Student: The target is an HTH HARE-type domain-containing protein from Planctomycetota: MKTTKKNTKKQTSKKQTAKKPQAAKNVPAEPAKKMSGLDAAAKVLAEAGEPMNAKAIVETALAKGYWATGGKTPQGTLHAAMSREIVAKQDKSRFRKAARGMFELNR

The starting nanobody, numbered sequentially, is: QVQLVESGGGLVRPGGSLRLSCAASGSIDSGFSWGWYRQAPGKQRELVARIDSDGSTYYADSVKGRFTISRDNAKNAVYLQMNSLKPEDTAVYYCNALNSYYSPKIYWGQGTQVTVSS

Predicted structure:
Amino acid sequence: MKTTKKNTKKQTSKKQTAKKPQAAKNVPAEPAKKMSGLDAAAKVLAEAGEPMNAKAIVETALAKGYWATGGKTPQGTLHAAMSREIVAKQDKSRFRKAARGMFELNR
Amino acid sequence: QVQLVESGGGLVRPGGSLRLSCAASGSIDSGFSWGWYRQAPGKQRELVARIDSDGSTYYADSVKGRFTISRDNAKNAVYLQMNSLKPEDTAVYYCNALNSYYSPKIYWGQGTQVTVSS
């Protein structure tokens, strides 16, 4: 019986943790870049296909796992960031206001 | 209460024109913003055009110069004139109306099919 275990990576939970790991190694598929709050907002708005306020955008992005925040008032932070992009980039902004406090994707 | 009803969709050949209408049953004031959206099979719904309460308009890049949005406050209606239609414009078209002075409430129509095919 010639069964070859190809695991040889394993110890994964133990060593390096550690992290690390290793090898002639199989590194997991390259880690995806972490999505910024503005990138998460754009994704949420694209999938929703309708205007949303900043609170709803944050709640959706967190629930879908697109974004993680350590801030106390993420909806206020996101509202300000989207508003700054609109002012700074105008027609090239990812966002536009559909009405007061309501954002949608600018295409 | 408020219902939006789209009309004017149909089958048209490439290069043709259609005019979509969306009318509100019930009271909608002049402070509302109106939009047209479309959704092709298997794709996300996307904004096509919007007209704000002050008359300012916005168009997606894919339709600029071909589509024109307008509103008639007296009839509580919004229109989308679609010229030089392409197969890529094939979709269900939806109108919406919203006013942020209340809680954020968006009224949507049921949609009207536009098919551009030879």

Tutor: All structures and binding outcomes here are computed predictions, not laboratory measurements.

Student: How does R50Y/L98V stack up against the starting design?

Tutor: Far behind in predicted binding. Originally, binder R50 in CDR2 forms a salt bridge with target E104, and L98 in CDR3 rests against target P51. The variant has no reliable placement, and either mutation could be responsible.

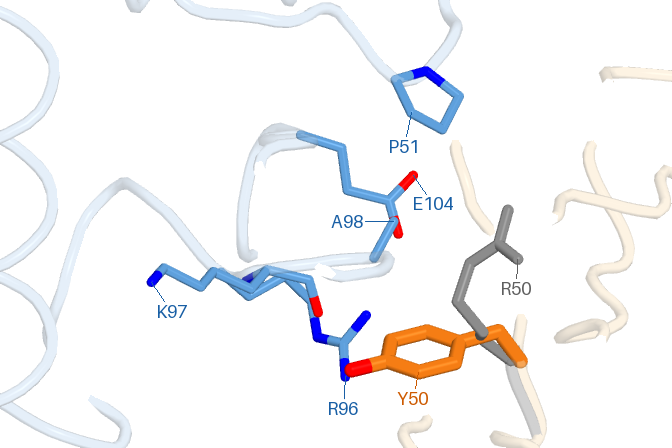
R50Y overlaid on the earlier pose near target R96 and E104, with the old side chain gray, the new orange and target residues blue. Only one of the repeated predictions is pictured each time, with dashes for its possible hydrogen bonds; only those that persist from model to model count as bonds in the text.

Student: Would L98V/Y101E lose grip on the target?

Tutor: No, its predicted grip tightens, making it the incumbent. In CDR3, V98 keeps target P51 and adds M102. Where the tyrosine only grazed target R100, binder E101 forms a backbone-to-backbone hydrogen bond with it and touches target G101. Either mutation may supply the gain.

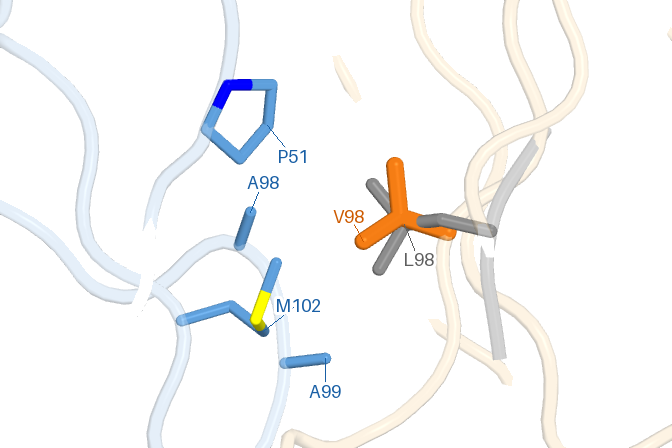
L98V beside target P51 and M102.

Student: Would S33L be a stronger or weaker candidate?

Tutor: Much weaker, the prediction suggests. S33 in CDR1 hydrogen-bonds to the backbone of target A98. Leucine adds bulk and lacks the hydroxyl, which may be why no convincing complex emerges.

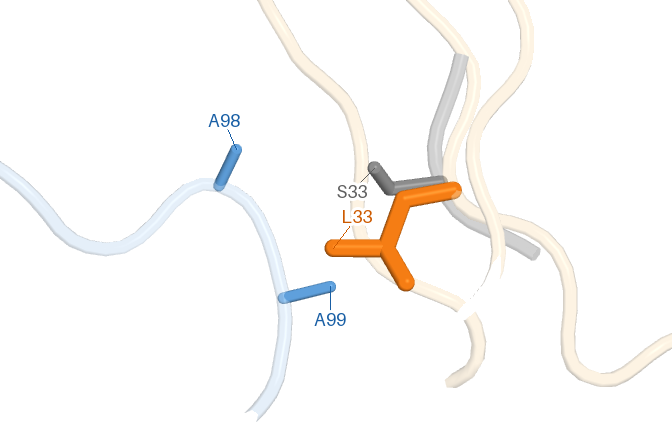
S33L beside target A98 and A99.

Student: What is the expected affinity change for N96G?

Tutor: A large decrease. N96 in CDR3 only brushes target P51, and glycine makes no lasting contact. Neighbouring contacts shift, but they don't explain so large a loss.

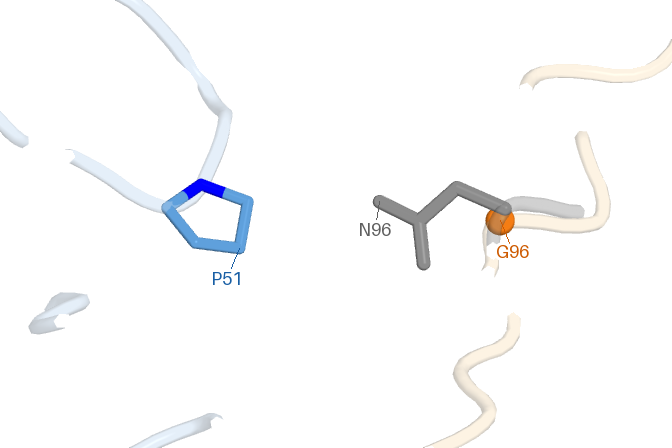
N96G near target P51.

Student: Would V98G/E101Y bind more weakly than the incumbent, or more strongly?

Tutor: Far more weakly, as modelled, with no dependable pose. Binder position 101 merely regains its starting tyrosine, so suspicion falls on losing the valine against target P51 and M102, though that mutation isn't isolated.

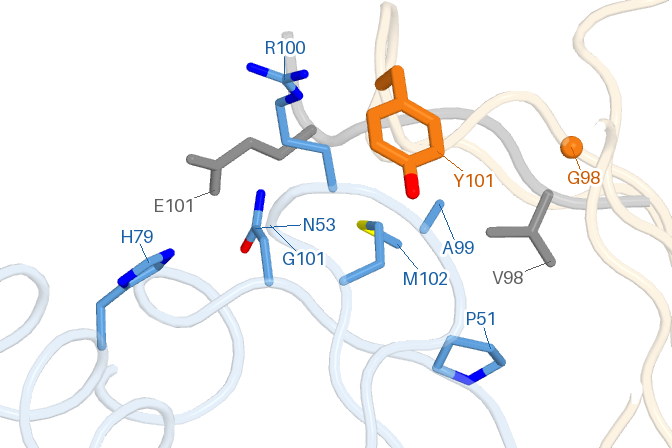
V98G/E101Y overlaid on the earlier pose near target P51, R100 and M102.

Student: Will the target be bound less tightly after S100R?

Tutor: Yes, much less tightly in the prediction, which finds no clear docking. The CDR3 serine lies against target R100, so an arginine plausibly brings crowding and charge repulsion.

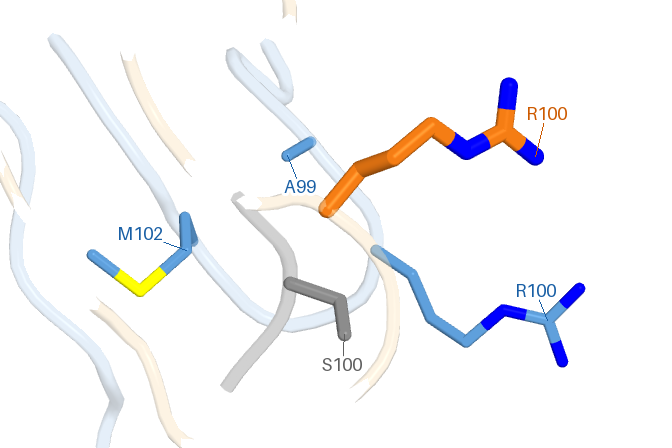
S100R overlaid on the earlier pose near target A99, R100 and M102.

Student: How does Y58Q/E101L compare with the incumbent on binding?

Tutor: It is predicted to fall far behind. Y58 in CDR2 lies against target R96 and N106, hydrogen-bonding to N106 and the R107 backbone. Glutamine trades these for a bond to the target's K97 backbone, while binder L101 loses hold of target R100 and G101. Both losses could matter.

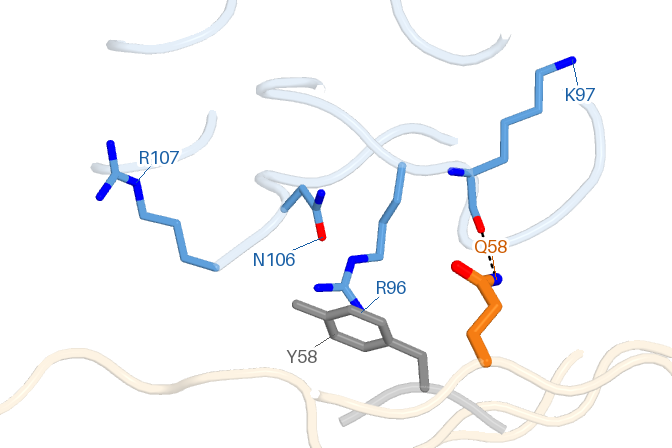
Y58Q among target R96, K97, N106 and R107.

Student: Would E101S loosen the grip?

Tutor: No, the computed grip stays about the same, and the incumbent stands. The nanobody docks differently, however: the glutamate sat by target R100 and G101, whereas the serine skims target A48, E50, M52 and A56. That says little about serine in the original pose.

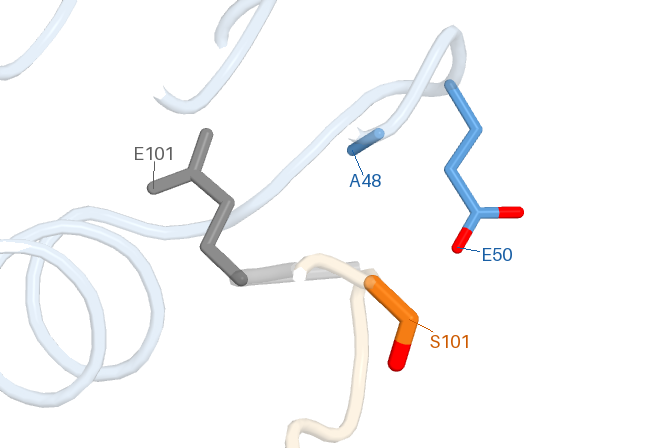
E101S near target A48 and E50, with the old binder laid onto the new pose.

Student: Is Y58I/N96H a stronger or weaker candidate?

Tutor: Far weaker by prediction, without a trustworthy pose. Isoleucine cannot reproduce the tyrosine's hydrogen bonds to target N106 and R107, and histidine may fit poorly near target P51, but the effects can't be separated.

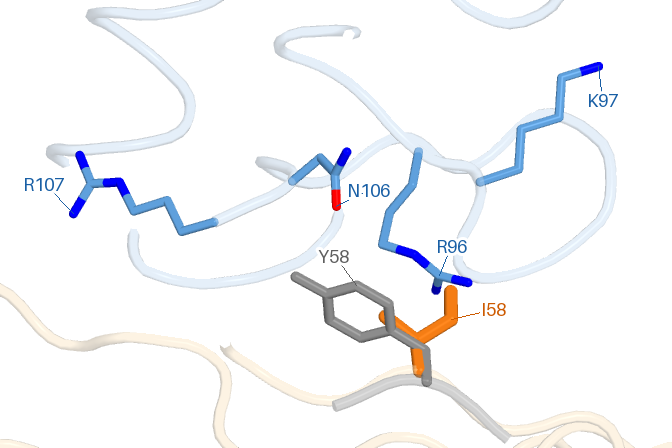
Y58I overlaid on the earlier pose near target R96, N106 and R107.

Student: What affinity change is expected from R50G?

Tutor: A large decrease, with no settled docking. Glycine removes the binder's salt bridge to target E104 and its packing against A98 and E104. These apparently outweigh the arginine's unfavorable closeness to the target's positive R96.

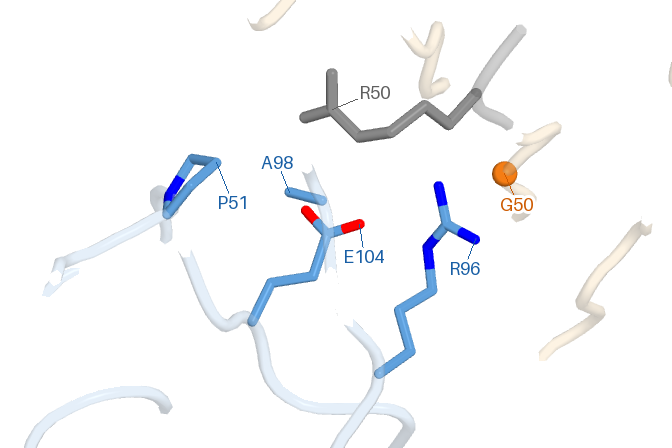
R50G near target R96, A98 and E104.

Student: Would I106L bind more weakly or more strongly?

Tutor: More strongly, as modelled, and it joins the incumbent. This CDR3 side chain shifts from target P51 and M102 to E50 and P51, and the binder's framework R45 gains a salt bridge with target E50. Leucine's different branching may let the surfaces settle together better.

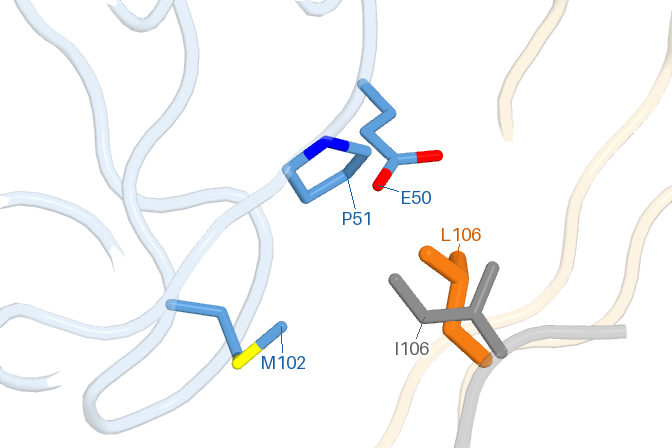
I106L beside target E50, P51 and M102.

Student: Will the target be held less tightly after D52L/S100G?

Tutor: No, it is predicted to be held more tightly, so both carry forward. In CDR2, position 52 exchanges a salt bridge with target R96 for nonpolar contact with A98. Binder position 100 gives up a hydrogen bond to the target's R100 backbone and hardly touches anything. Meanwhile, binder Y58 gains hydrogen bonds to target E104 and the K97 backbone. The new contacts seem to repay the lost ones, though neither mutation can take sole credit.

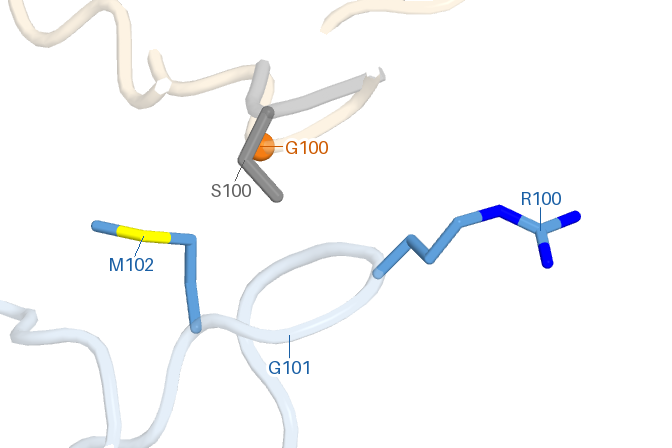
S100G near target R100, G101 and M102.

Student: Where does R50H/L106V stand against the incumbent?

Tutor: Far behind on computed binding. Histidine loses the salt bridge to target E104, and valine scarcely reaches target E50 and P51. Framework Y37 also loses its packing against target G49, E50 and P51. Both replacements may simply be too short.

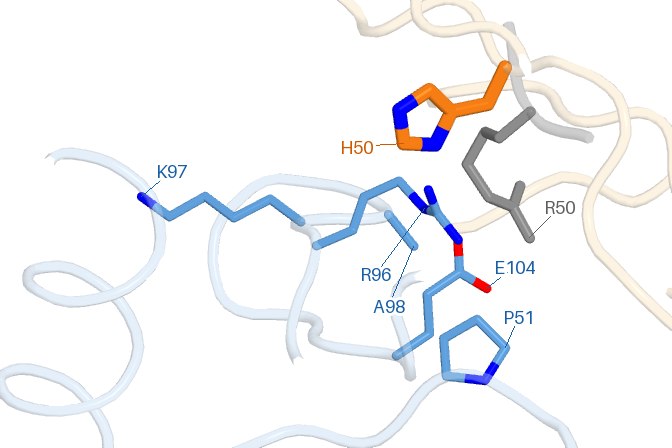
R50H near target R96, A98 and E104.

Student: Would an R50I variant lose grip?

Tutor: Yes, its predicted grip loosens sharply, leaving no credible pose. Isoleucine cannot pair with target E104 as arginine does, and hydrophobic bulk appears to be no substitute.

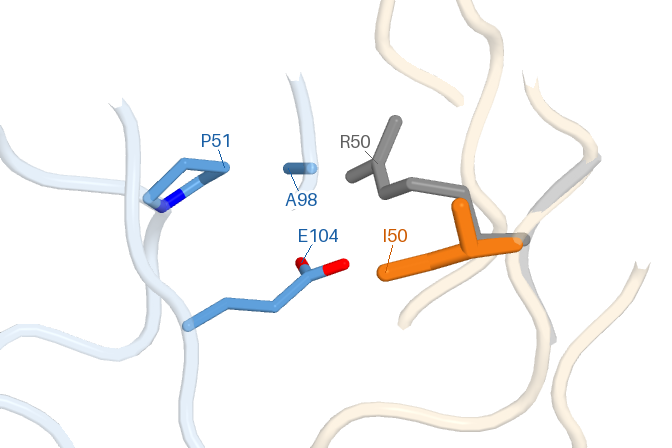
R50I overlaid on the earlier pose near target A98 and E104.

Student: Does S33H make a stronger or weaker candidate?

Tutor: A much weaker one, by prediction. Histidine touches target A98 and A99 but loses serine's hydrogen bond to the A98 backbone. Binder L52 also leaves A98, and Y58 loses its bond to target K97, suggesting that the ring displaces its neighbours.

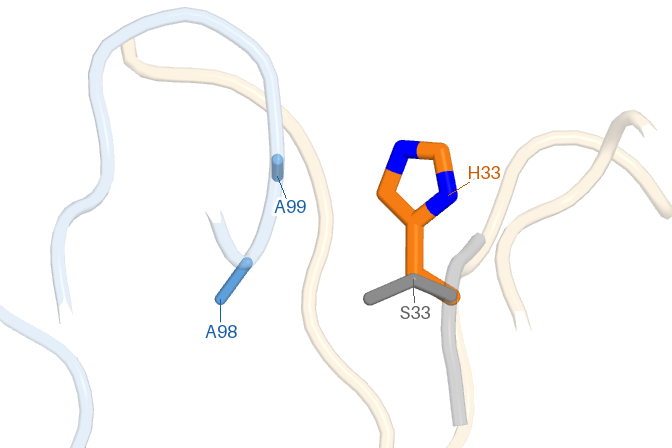
S33H beside target A98 and A99.

Student: How is affinity expected to change with L106H?

Tutor: It is expected to drop steeply. Histidine keeps target P51 but loses E50, and binder R45 loses its salt bridge to that glutamate. A polar ring probably fits this patch less well than leucine.

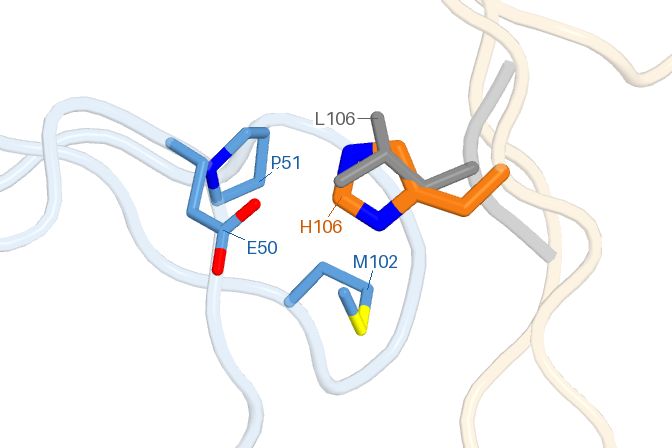
L106H beside target E50 and P51.

Student: Would Y58G/P104F bind more weakly or more strongly?

Tutor: Probably neither; the prediction is roughly equal, so the incumbent stays. Glycine gives up the tyrosine's bonds to target K97 and E104 and only grazes R96. In CDR3, phenylalanine keeps proline's contact with target M102 and adds N53. A gain may offset a loss, or both may matter little.

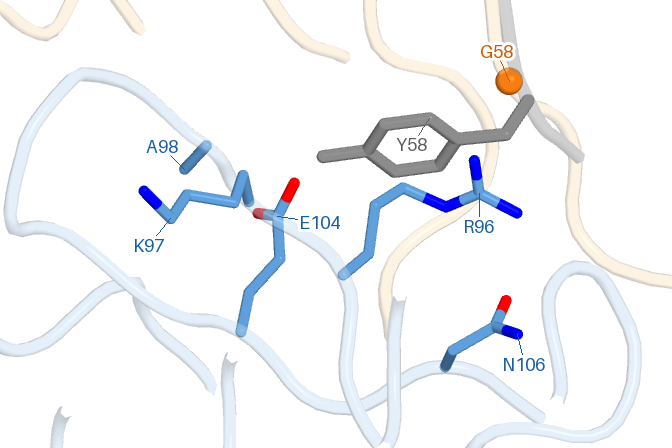
Y58G near target R96, K97 and E104.

Student: Will binding be less tight after S33I?

Tutor: Yes, far less tight, as computed, with no reliable placement. Like leucine and histidine, isoleucine is probably too bulky for the spot where serine bonds to the backbone of target A98.

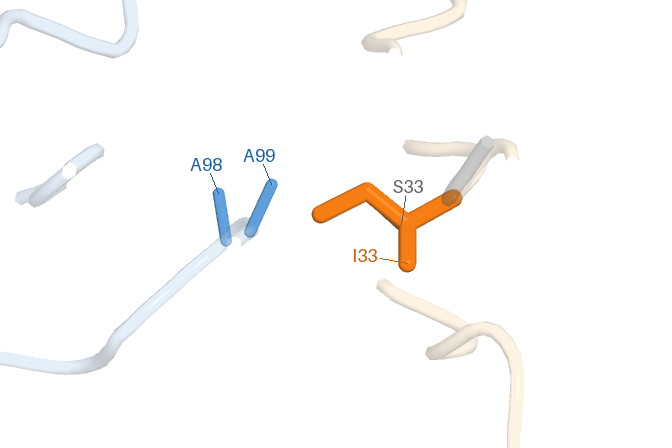
S33I overlaid on the earlier pose near target A98 and A99.

Student: Which design is best overall?

Tutor: The one carrying D52L/L98V/S100G/Y101E/I106L, which has a confidently modelled interface and is predicted to bind far better than the start: QVQLVESGGGLVRPGGSLRLSCAASGSIDSGFSWGWYRQAPGKQRELVARILSDGSTYYADSVKGRFTISRDNAKNAVYLQMNSLKPEDTAVYYCNAVNGEYSPKLYWGQGTQVTVSS

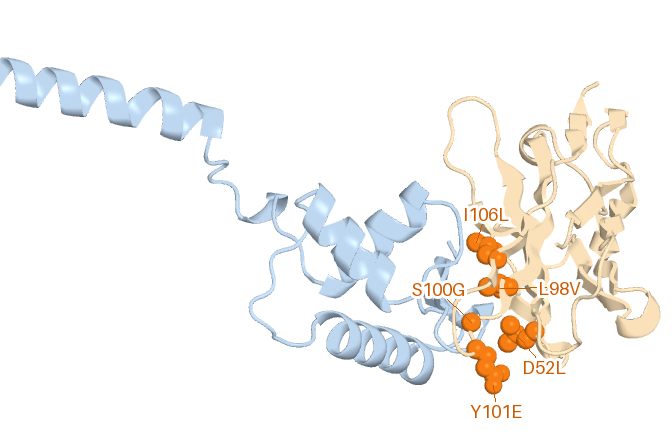
The final complex, with the target pale blue, the binder pale orange and side chains that differ from the start as orange spheres.

Student: What does this target want from a binder?

Tutor: The predictions most clearly favor a small hydrogen-bonding serine at binder position 33, facing the backbone of target A98, and a long, positive arginine at 50, paired with target E104. They also favor moderately sized nonpolar side chains: L106 against target E50 and P51 and, on the evidence of paired mutations, V98 against target A98 and M102 and L52 against A98.

The framework contributes too, although no variant probes it: binder Y37, L47 and W108 provide packing, while R45 and D61 form salt bridges with target E50 and R107, respectively. Binder Y58 is well connected but appears dispensable alongside P104F.

On the binder, the predictions favor keeping N96 and a small residue at 100, and avoiding bulk at 33, replacement of R50, arginine at 100 and histidine at 106.